Researcher: The target is a bacterial plasmid stabilization system protein, and the binder is an antibody Fv, numbered sequentially along each chain.

Target: MIVKFDSAAKAEFDETLLWYGQQSFEAALRFSAEIDAAIRKIADEPKRFSRTLAKCQRCELIRFPYSVIFFAIAGKIRIVAIAHHKRRPGYWRRRV

Starting binder: VH: QVQLQQSGTELVMPGASVKMSCKASGYTIYMYSTHWVKQRPGQGLEWIGSISLSIDKTSHNEKFKGKATLTVDESSSTAYMQLSSLTSEDSAVYFCSRTNILSNYRDYWGQGTSVTVSS VL: DIVLTQSPAILSVSPGERVSFSCRASQNVFFFLHWYQQRTNESPRLIIKYHSIRHSGIPSRFSGSGSGTDFTLSINSVESEDIADYYCQQSFTPPRTFGGGTKLELK

A model of the two together, with the target as the first chain:
């Protein structure tokens, strides 16, 4: 499975990682590990994850109020957003 | 068994170019950035640049822009670095290493490619 | 560019002694600071990631601390296998620079 990050999604990850690191570096490390684990699960079995807007799917993190929003097609995975649950639902829709 | 296998020693003339390889095995090269590092004899480590297909990004140390060209052949899981307009200053060992696109540390390194530019 | 300054250039210690390696950044790199060991004629290997987290398989005598601009690698009881060059490296922003290194030798 080929995984590609949209530039906006990578920026969201980087910004969130830094924000957690300024509060607690342990939280930042755990956040990064959960995102990495989520992406590996998505790449392994993308069809298992709940559908959401714009033909995307989502993988919710366990310990953080974020979801990985992705689009799966033809053996490829696009990471569309690293979306905080308090943001407007579907704010990433125009990225697809 | 993650492994980065680099191409062999290069002895080259000033002004020439050299293209070295870093073959990845045991992981999906798309999910990782490949980094290149220079080490001159008796000197420290110097970051040259990185390439990642998964974030569609190539980054260079400004010092190496125009000197080093980074590419990846996904079908062979091989990263390449080409050095152009070689001088004696380019005589060094060149290492490849990887980082996960989310992580910023280099957990695996290649064995190094020695380049000697004859004077 | 972020400059990483390692000091001293050479550490000479007796086996069993505690040693500390200093790395100072010219600007804030937060927690994005990593340490590598390079034995003679070998590739570098990761020992500490994110300033303080020991990499898998690294002996517990190695530890890291610091944040922002001041970072320390420590070996609490030096063994002969620890003879190597040690480099810090920041990954906060390109160019992802290395420090100049500190050489560890036994007396």
């Amino acid at each position: 499975m080929i995984v590609k990050f949209d530039s906006a999604a990578k920026a969201e990850f980087d910004e969130t990682l830094l924000w957690y690191g300024q509060q607690s570096f342990e939280a930042a490390l755990r956040f990064s590990a959960e995102i990495d684990a989520a992406i590996r699960k998505i790449a392994d079995e993308p069809k298992r994850f709940s559908r959401t807007l714009a033909k995307c799917q989502r993988c919710e993190l366990i310990r953080f109020p974020y979801s990985v929003i992705f689009f799966a097609i033809a053996g490829k995975i696009r990471i569309v957003a690293i979306a905080h649950h308090k943001r407007r639902p579907g704010y990433w829709r125009r990225r697809v | 068994q993650v492994q980065l296998q680099q191409s062999g020693t290069e002895l080259v003339m000033p002004g020439a170019s050299v293209k070295m390889s870093c073959k990845a095995s045991g992981y999906t090269i798309y999910m990782y950035s490949t980094h290149w590092v220079k080490q001159r004899p008796g000197q420290g480590l110097e970051w040259i640049g990185s390439i990642s297909l998964s974030i569609d990004k190539t980054s260079h140390n400004e010092k190496f822009k125009g000197k080093a060209t980074l590419t990846v052949d996904e079908s062979s899981s091989t990263a390449y670095m080409q050095l152009s307009s070689l001088t004696s200053e380019d005589s060094a060992v060149y290492f490849c290493s990887r980082t996960n696109i989310l992580s910023n540390y280099r957990d695996y390194w290649g064995q190094g490619t020695s380049v000697t530019v004859s004077s | 560019d972020i400059v990483l300054t390692q000091s001293p250039a050479i550490l000479s210690v007796s086996p069993g002694e505690r040693v500390s390696f200093s790395c100072r950044a010219s600007q804030n790199v937060f927690f994005f600071l990593h340490w590598y060991q390079q034995r003679t004629n070998e590739s570098p290997r990761l020992i500490i990631k994110y300033h303080s987290i020991r990499h898998s398989g690294i002996p517990s005598r190695f530890s890291g601390s610091g944040s922002g601009t001041d970072f320390t690698l420590s070996i609490n009881s030096v063994e002969s296998e620890d003879i190597a060059d040690y480099y810090c490296q920041q990954s906060f922003t390109p160019p992802r620079t290395f420090g100049g290194g500190t050489k560890l030798e036994l007396k």

What does the site look like?

Modeller: It spans the target's N-terminal strand, including Phe5, and helical surfaces running from Lys10 to Ala43. The heavy chain meets the strand and target Phe13, Ile35 and Asp36, while the light chain covers target Leu17, Leu18, Phe25 and Leu29. All structures and binding effects here are computed, not measured, and could be mistaken.

Researcher: For the first trial, would you expect light Phe30Asp to loosen the binder's hold?

Modeller: No, the predicted hold is about the same. Phe packs against target Leu18 and Gln22, whereas Asp only grazes Leu18, so that packing seems dispensable. The starting design remains the current lead.

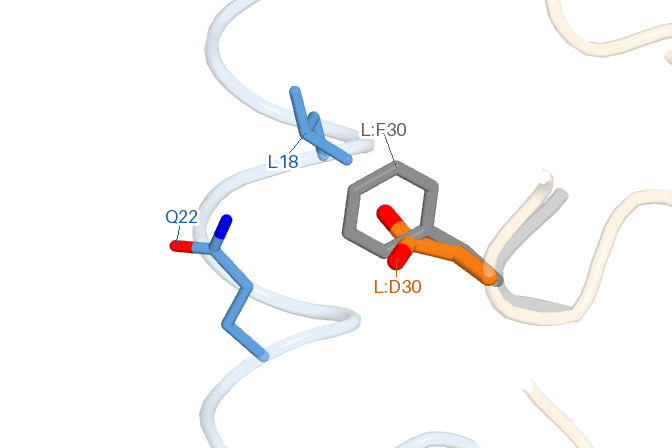
Light Phe30Asp near target Leu18 and Gln22, with the old side chain gray, the new one orange and target residues blue. These views use one predicted model apiece and draw its polar contacts as dashes; some don't hold up in repeat predictions, and the text doesn't count them.

Researcher: Does light His51Lys make it bind better?

Modeller: Yes, predicted binding goes up, and this becomes the current lead. Both side chains lie against target Phe25, and heavy Ile101 gains contact with target Lys10. Lysine's flexible chain may suit the aromatic ring, but the contacts offer no clear explanation.

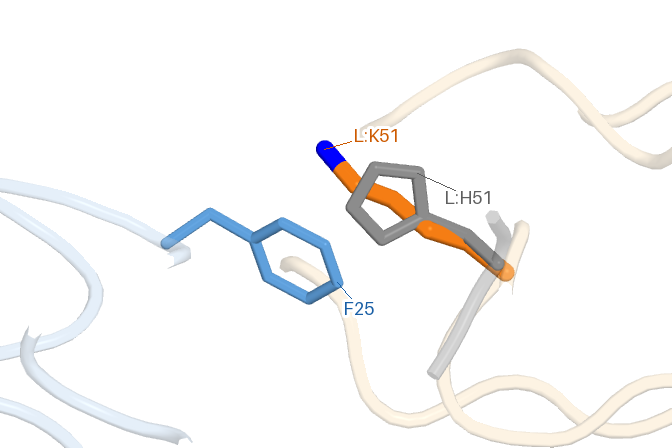
Light His51Lys beside target Phe25.

Researcher: Could light Lys51Gln give a tighter hold?

Modeller: No, the modelled hold stays similar, so Lys stays. Neutral Gln also rests on target Phe25, suggesting that a positive charge is unnecessary.

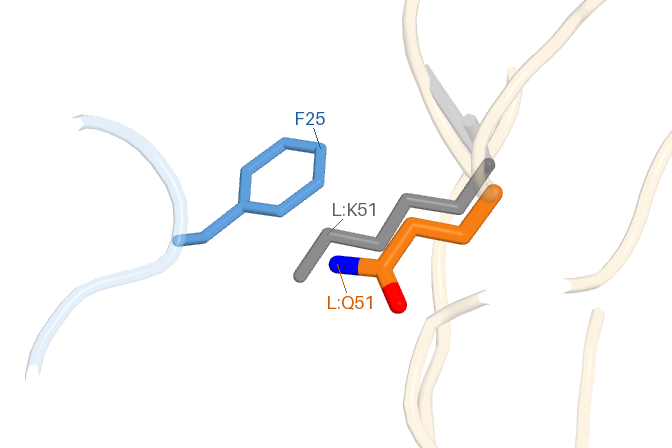
Light Lys51Gln beside target Phe25.

Researcher: Would heavy Ser54Phe with heavy Leu102Arg destabilise the complex?

Modeller: Yes, it is predicted to be far less stable, and no reliable pose emerges. In the current lead, heavy Ser54 hydrogen-bonds backbone to backbone with target Phe5, and heavy Leu102 nestles against target Phe5, Phe13 and Asp36. Crowding the strand or burying a charge among aromatic rings could each be responsible.

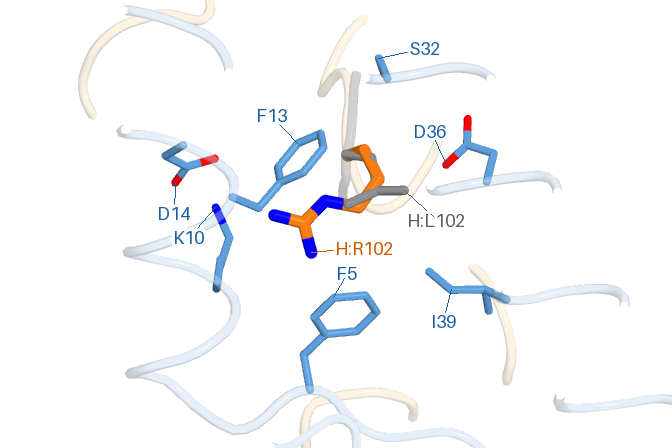
Heavy Leu102Arg with target Phe5, Phe13, Asp36 and neighbouring residues.

Researcher: Do heavy Tyr30Phe and heavy Ile101Arg together reduce the hold?

Modeller: Yes, the predicted hold is reduced. The ring at heavy 30 shifts from target Met1, Ile2 and Val3 to Ile2, Val3 and Lys4. Heavy Arg101 keeps target Phe5 and reaches Ile39, but loses isoleucine's packing and backbone hydrogen bond with Lys10. Arg might be unwelcome near that positive lysine, though the edits aren't separated.

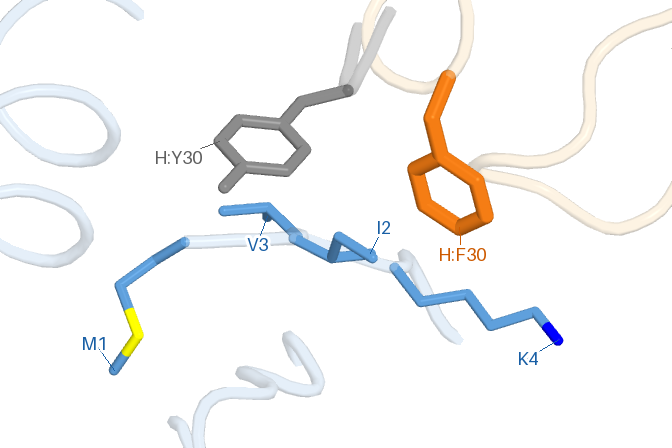
Heavy Tyr30Phe along target Met1, Ile2, Val3 and Lys4.

Researcher: Would heavy Tyr30His alone loosen it?

Modeller: No, the computed hold is essentially unchanged, and Tyr stays. The smaller ring keeps target Ile2 but gives up Met1 and Val3. Elsewhere, heavy Asn100 gains a hydrogen bond to target Asp36, while heavy Ile101 stops packing against Lys10. Tyrosine's full reach appears optional.

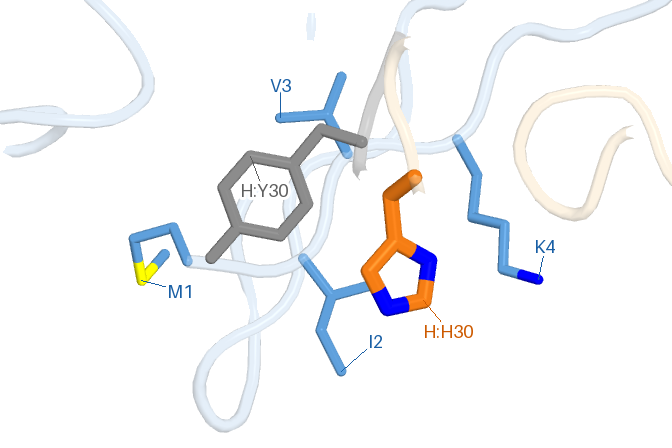
Heavy Tyr30His along target Met1, Ile2, Val3 and Lys4.

Researcher: Does light Phe32Trp improve binding?

Modeller: No, predicted binding stays about the same. The larger ring adds target Leu18 to the existing Leu17 contact, but heavy Ile101 loses its packing and hydrogen bond with target Lys10. These changes may cancel, and Phe stays.

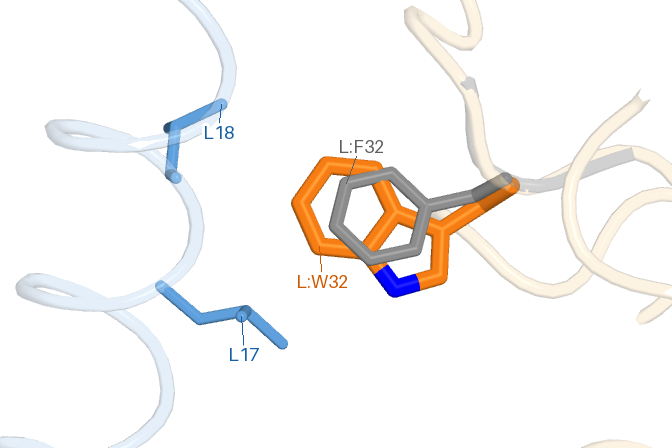
Light Phe32Trp near target Leu17 and Leu18.

Researcher: Could heavy Ser54Gly with heavy Ile55Leu tighten the hold?

Modeller: Yes, a tighter hold is predicted, and both enter the current lead. Gly keeps the backbone bond to target Phe5, and Leu touches target Lys10 as well as Phe5. Heavy Asp56 gains a salt bridge with target Lys4, and heavy Tyr32 and Asn100 gain hydrogen bonds to target Arg40 and Asp36, respectively. Some packing on target Lys10 and Leu17 is lost elsewhere. The loop may settle better against the strand, but the credit belongs to the pair.

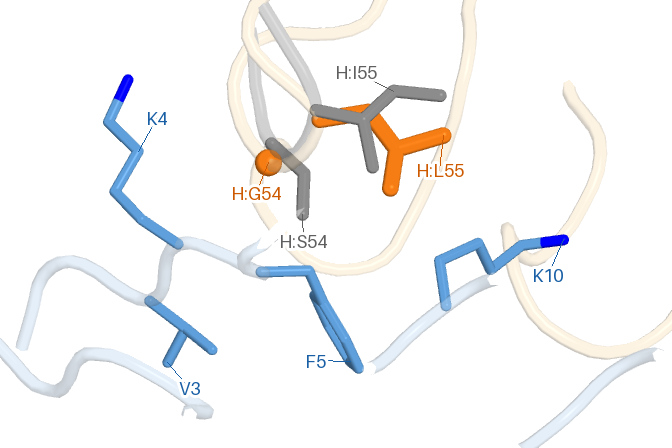
Heavy Ser54Gly and Ile55Leu beside target Val3, Lys4, Phe5 and Lys10.

Researcher: Would you expect heavy Gly54Arg with light Phe92Ile to destabilise the complex?

Modeller: Yes, the modelled complex is much less stable. Arg keeps the bond to target Phe5 and adds another to Val3's backbone, while Ile only skims the target Leu18 that Phe packed against. Heavy Met31 loses target Phe5 and Ile39, and heavy Tyr32 loses Arg40. Arginine's bulk may displace that neighbouring loop, although the light edit could contribute.

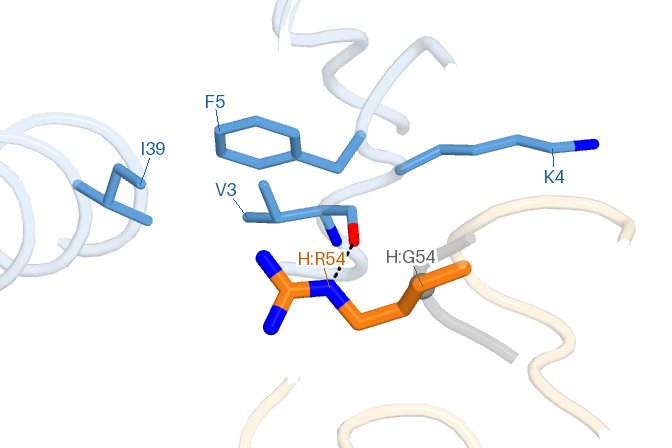
Heavy Gly54Arg near target Val3, Lys4, Phe5 and Ile39.

Researcher: Does heavy Gly54Leu on its own weaken the hold?

Modeller: Yes, the predicted hold is greatly weakened. Leu retains the backbone bond and adds packing on target Val3, Lys4 and Phe5. Despite some gains elsewhere, heavy Met31 again loses target Phe5, and heavy Ile101 loses its hydrogen bond to Lys10. I infer that a large side chain here disturbs its neighbours, even while making contacts of its own.

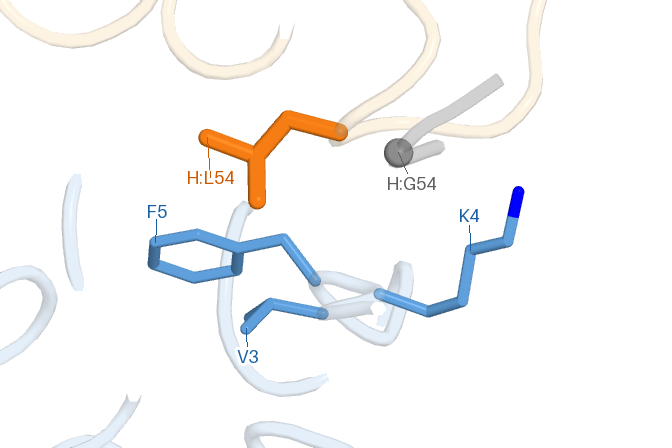
Heavy Gly54Leu against target Val3, Lys4 and Phe5.

Researcher: Would heavy Thr28Asn with heavy Met31Leu loosen the hold?

Modeller: No, they are predicted to tighten it, and both join the current lead. Thr only brushed target Arg40, whereas Asn hydrogen-bonds to the backbone of target Met1. Leu keeps methionine's contact with target Phe5 and trades Ile39 for Val3 and Arg40. An amide suits an exposed backbone, and a branched side chain may fit well between strand and helix, but neither edit is tested alone.

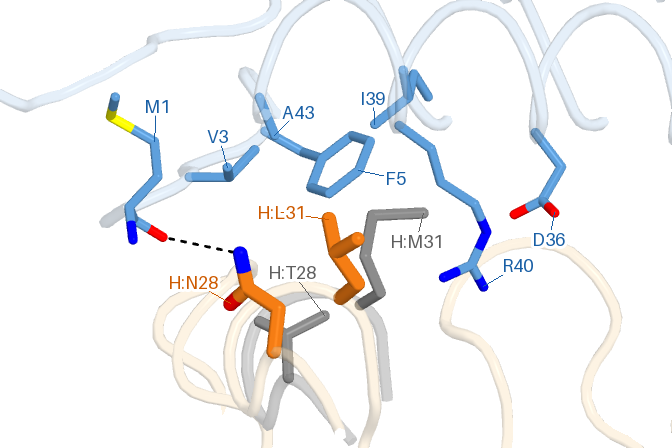
Heavy Met31Leu and Thr28Asn with target Met1, Val3, Phe5, Ile39, Arg40 and neighbours.

Researcher: Does heavy Asn28Val with light Phe31Lys make it bind better?

Modeller: No, predicted binding is far worse, without a trustworthy pose. Valine's side chain cannot supply the hydrogen bond to target Met1. Lys replaces a ring seated against target Leu17, Gly21, Phe25 and Ala28, a nonpolar patch offering a charge little. Either change could matter.

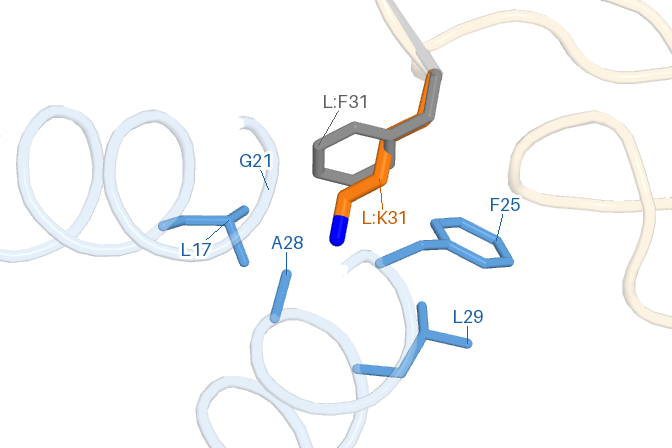
Light Phe31Lys, overlaid on the earlier design's pose, with target Leu17, Gly21, Phe25, Ala28 and Leu29.

Researcher: Could heavy Tyr32Leu give a tighter hold?

Modeller: No, a much looser one is predicted. Tyr hydrogen-bonds to target Arg40, while Leu makes no lasting target contact. Heavy Leu31 also loses target Phe5 and Arg40, so Tyr probably supports its neighbour as well as supplying a polar partner.

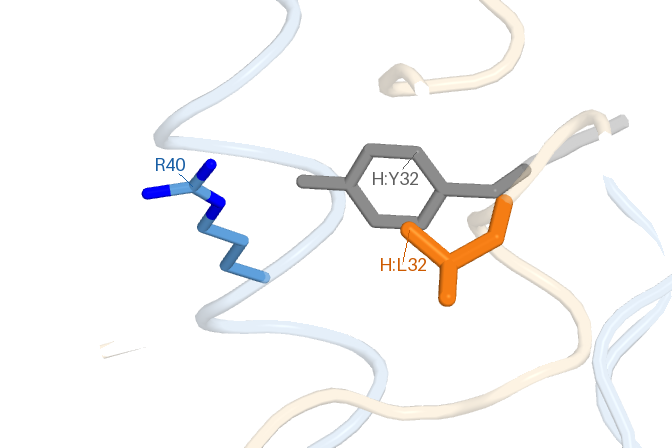
Heavy Tyr32Leu near target Arg40.

Researcher: Would heavy Leu102Met destabilise the complex?

Modeller: No, computed stability stays about the same, and Leu remains. Met keeps target Phe13 and exchanges Ile35 and Asp36 for Phe5 and Ile39. This largely hydrophobic pocket seems to accept either nonpolar shape.

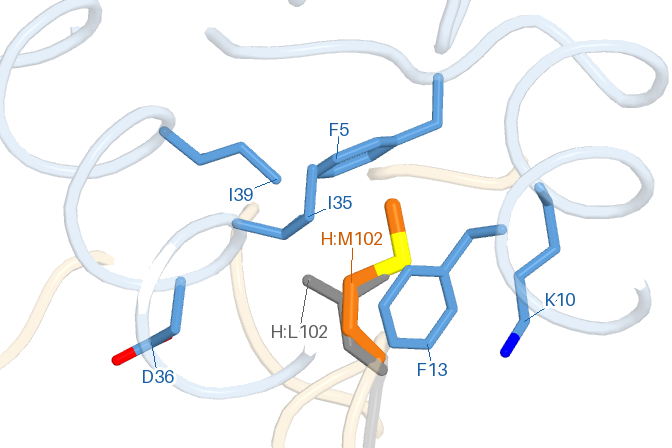
Heavy Leu102Met among target Phe5, Phe13, Ile35, Asp36 and Ile39.

Researcher: Do heavy Tyr32Ser and light Phe30Ser reduce the hold?

Modeller: Yes, the predicted hold drops. Neither serine keeps steady contact, so the bond to target Arg40 and light 30's packing on Leu18 both disappear. The earlier single edits point toward the missing tyrosine, since serine's hydroxyl presumably cannot reach as far. The contacts don't explain why this loss is milder than with heavy Leu32.

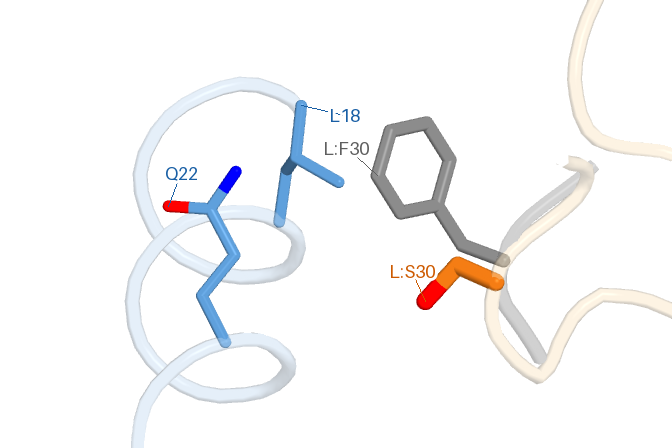
Light Phe30Ser near target Leu18 and Gln22.

Researcher: Would you expect heavy Tyr30Lys with heavy Leu55Ser to loosen it?

Modeller: Yes, the modelled hold loosens sharply. Lys touches target Met1 and Ile2 in place of Ile2 and Val3, and Ser gives up leucine's packing on target Phe5 and Lys10. Heavy Asn28 and Leu53 also lose their hydrogen bonds to target Met1 and Lys4. The fit along the strand seems disrupted, though I can't say by which edit.

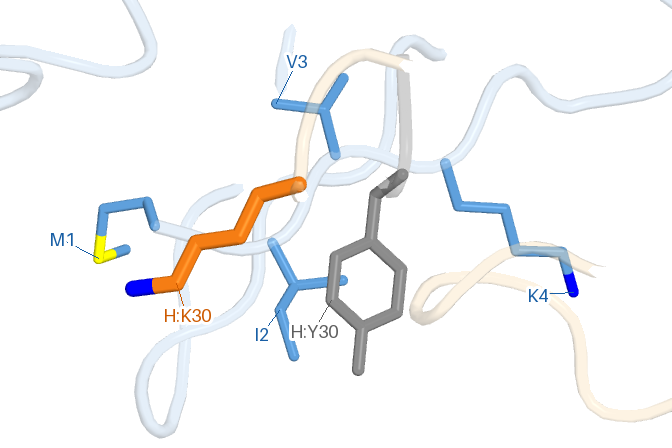
Heavy Tyr30Lys along target Met1, Ile2, Val3 and Lys4.

Researcher: Does heavy Leu55Gln with light Phe92Tyr improve binding?

Modeller: No, predicted binding is about level, so neither is kept. Firm packing gives way to glancing contact, for Gln with target Phe5 and Lys10, and for Tyr with target Leu18. Close packing at these positions apparently isn't essential.

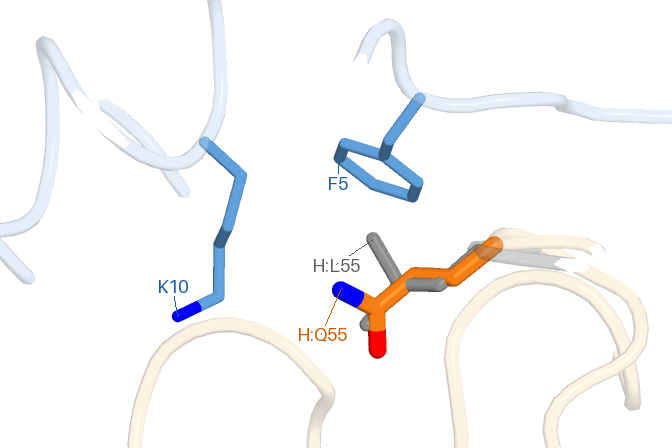
Heavy Leu55Gln near target Phe5 and Lys10.

Researcher: Could light Phe30Tyr with light Lys51His tighten the hold?

Modeller: No, the computed hold stays similar, and neither is adopted. Tyr adds target Gln22 to the Leu18 contact, and His lies on target Phe25 as Lys did. Restoring His has no evident cost in this pairing, so lysine's earlier advantage may depend on context.

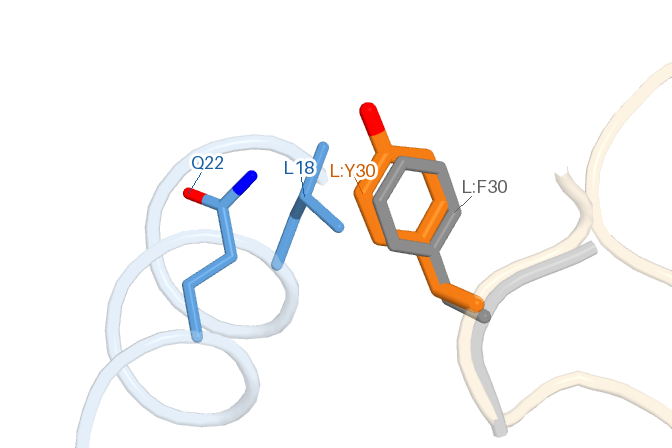
Light Phe30Tyr near target Leu18 and Gln22.

Researcher: Which design comes out best overall?

Modeller: The one carrying heavy Thr28Asn, Met31Leu, Ser54Gly and Ile55Leu, plus light His51Lys. It is predicted to bind far better than the start, with a confidently modelled interface.

Final binder: VH: QVQLQQSGTELVMPGASVKMSCKASGYNIYLYSTHWVKQRPGQGLEWIGSISLGLDKTSHNEKFKGKATLTVDESSSTAYMQLSSLTSEDSAVYFCSRTNILSNYRDYWGQGTSVTVSS VL: DIVLTQSPAILSVSPGERVSFSCRASQNVFFFLHWYQQRTNESPRLIIKYKSIRHSGIPSRFSGSGSGTDFTLSINSVESEDIADYYCQQSFTPPRTFGGGTKLELK

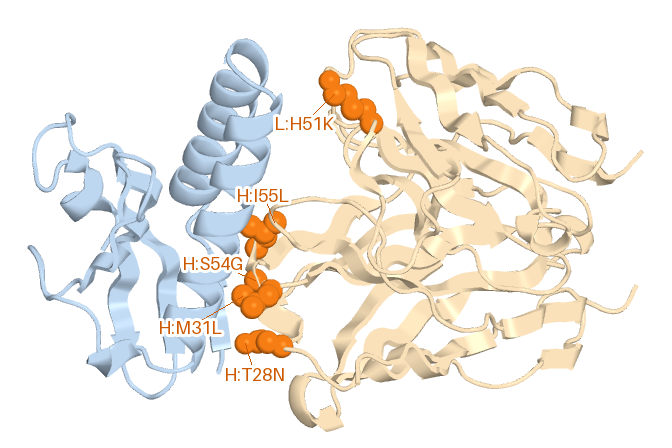
The whole final complex, with the target pale blue, the binder pale orange and side chains that differ from the start as orange spheres.

Researcher: So what does this target want from a binder?

Modeller: The predictions favor a close fit along its N-terminal strand. That means a small residue at heavy 54, bonded through its backbone to target Phe5, with heavy Asp56 meeting target Lys4. Heavy Gly54 with Leu55, and heavy Asn28 with Leu31, are favored as pairs. Heavy Tyr32 has the strongest case among the polar contacts, reaching target Arg40, while heavy Asn100 meets target Asp36.

They also favor nonpolar cover: heavy Ile101 on target Phe5, Leu or Met at heavy 102 against target Phe13, and light Phe31 between target Leu17 and Phe25. Light 30 and 51 leave more freedom.

Above all, they argue against bulk at heavy 54 and against shortening heavy Tyr32. Positive charges at heavy 30, 101 and 102 or light 31 also look risky, though each appears only alongside another edit.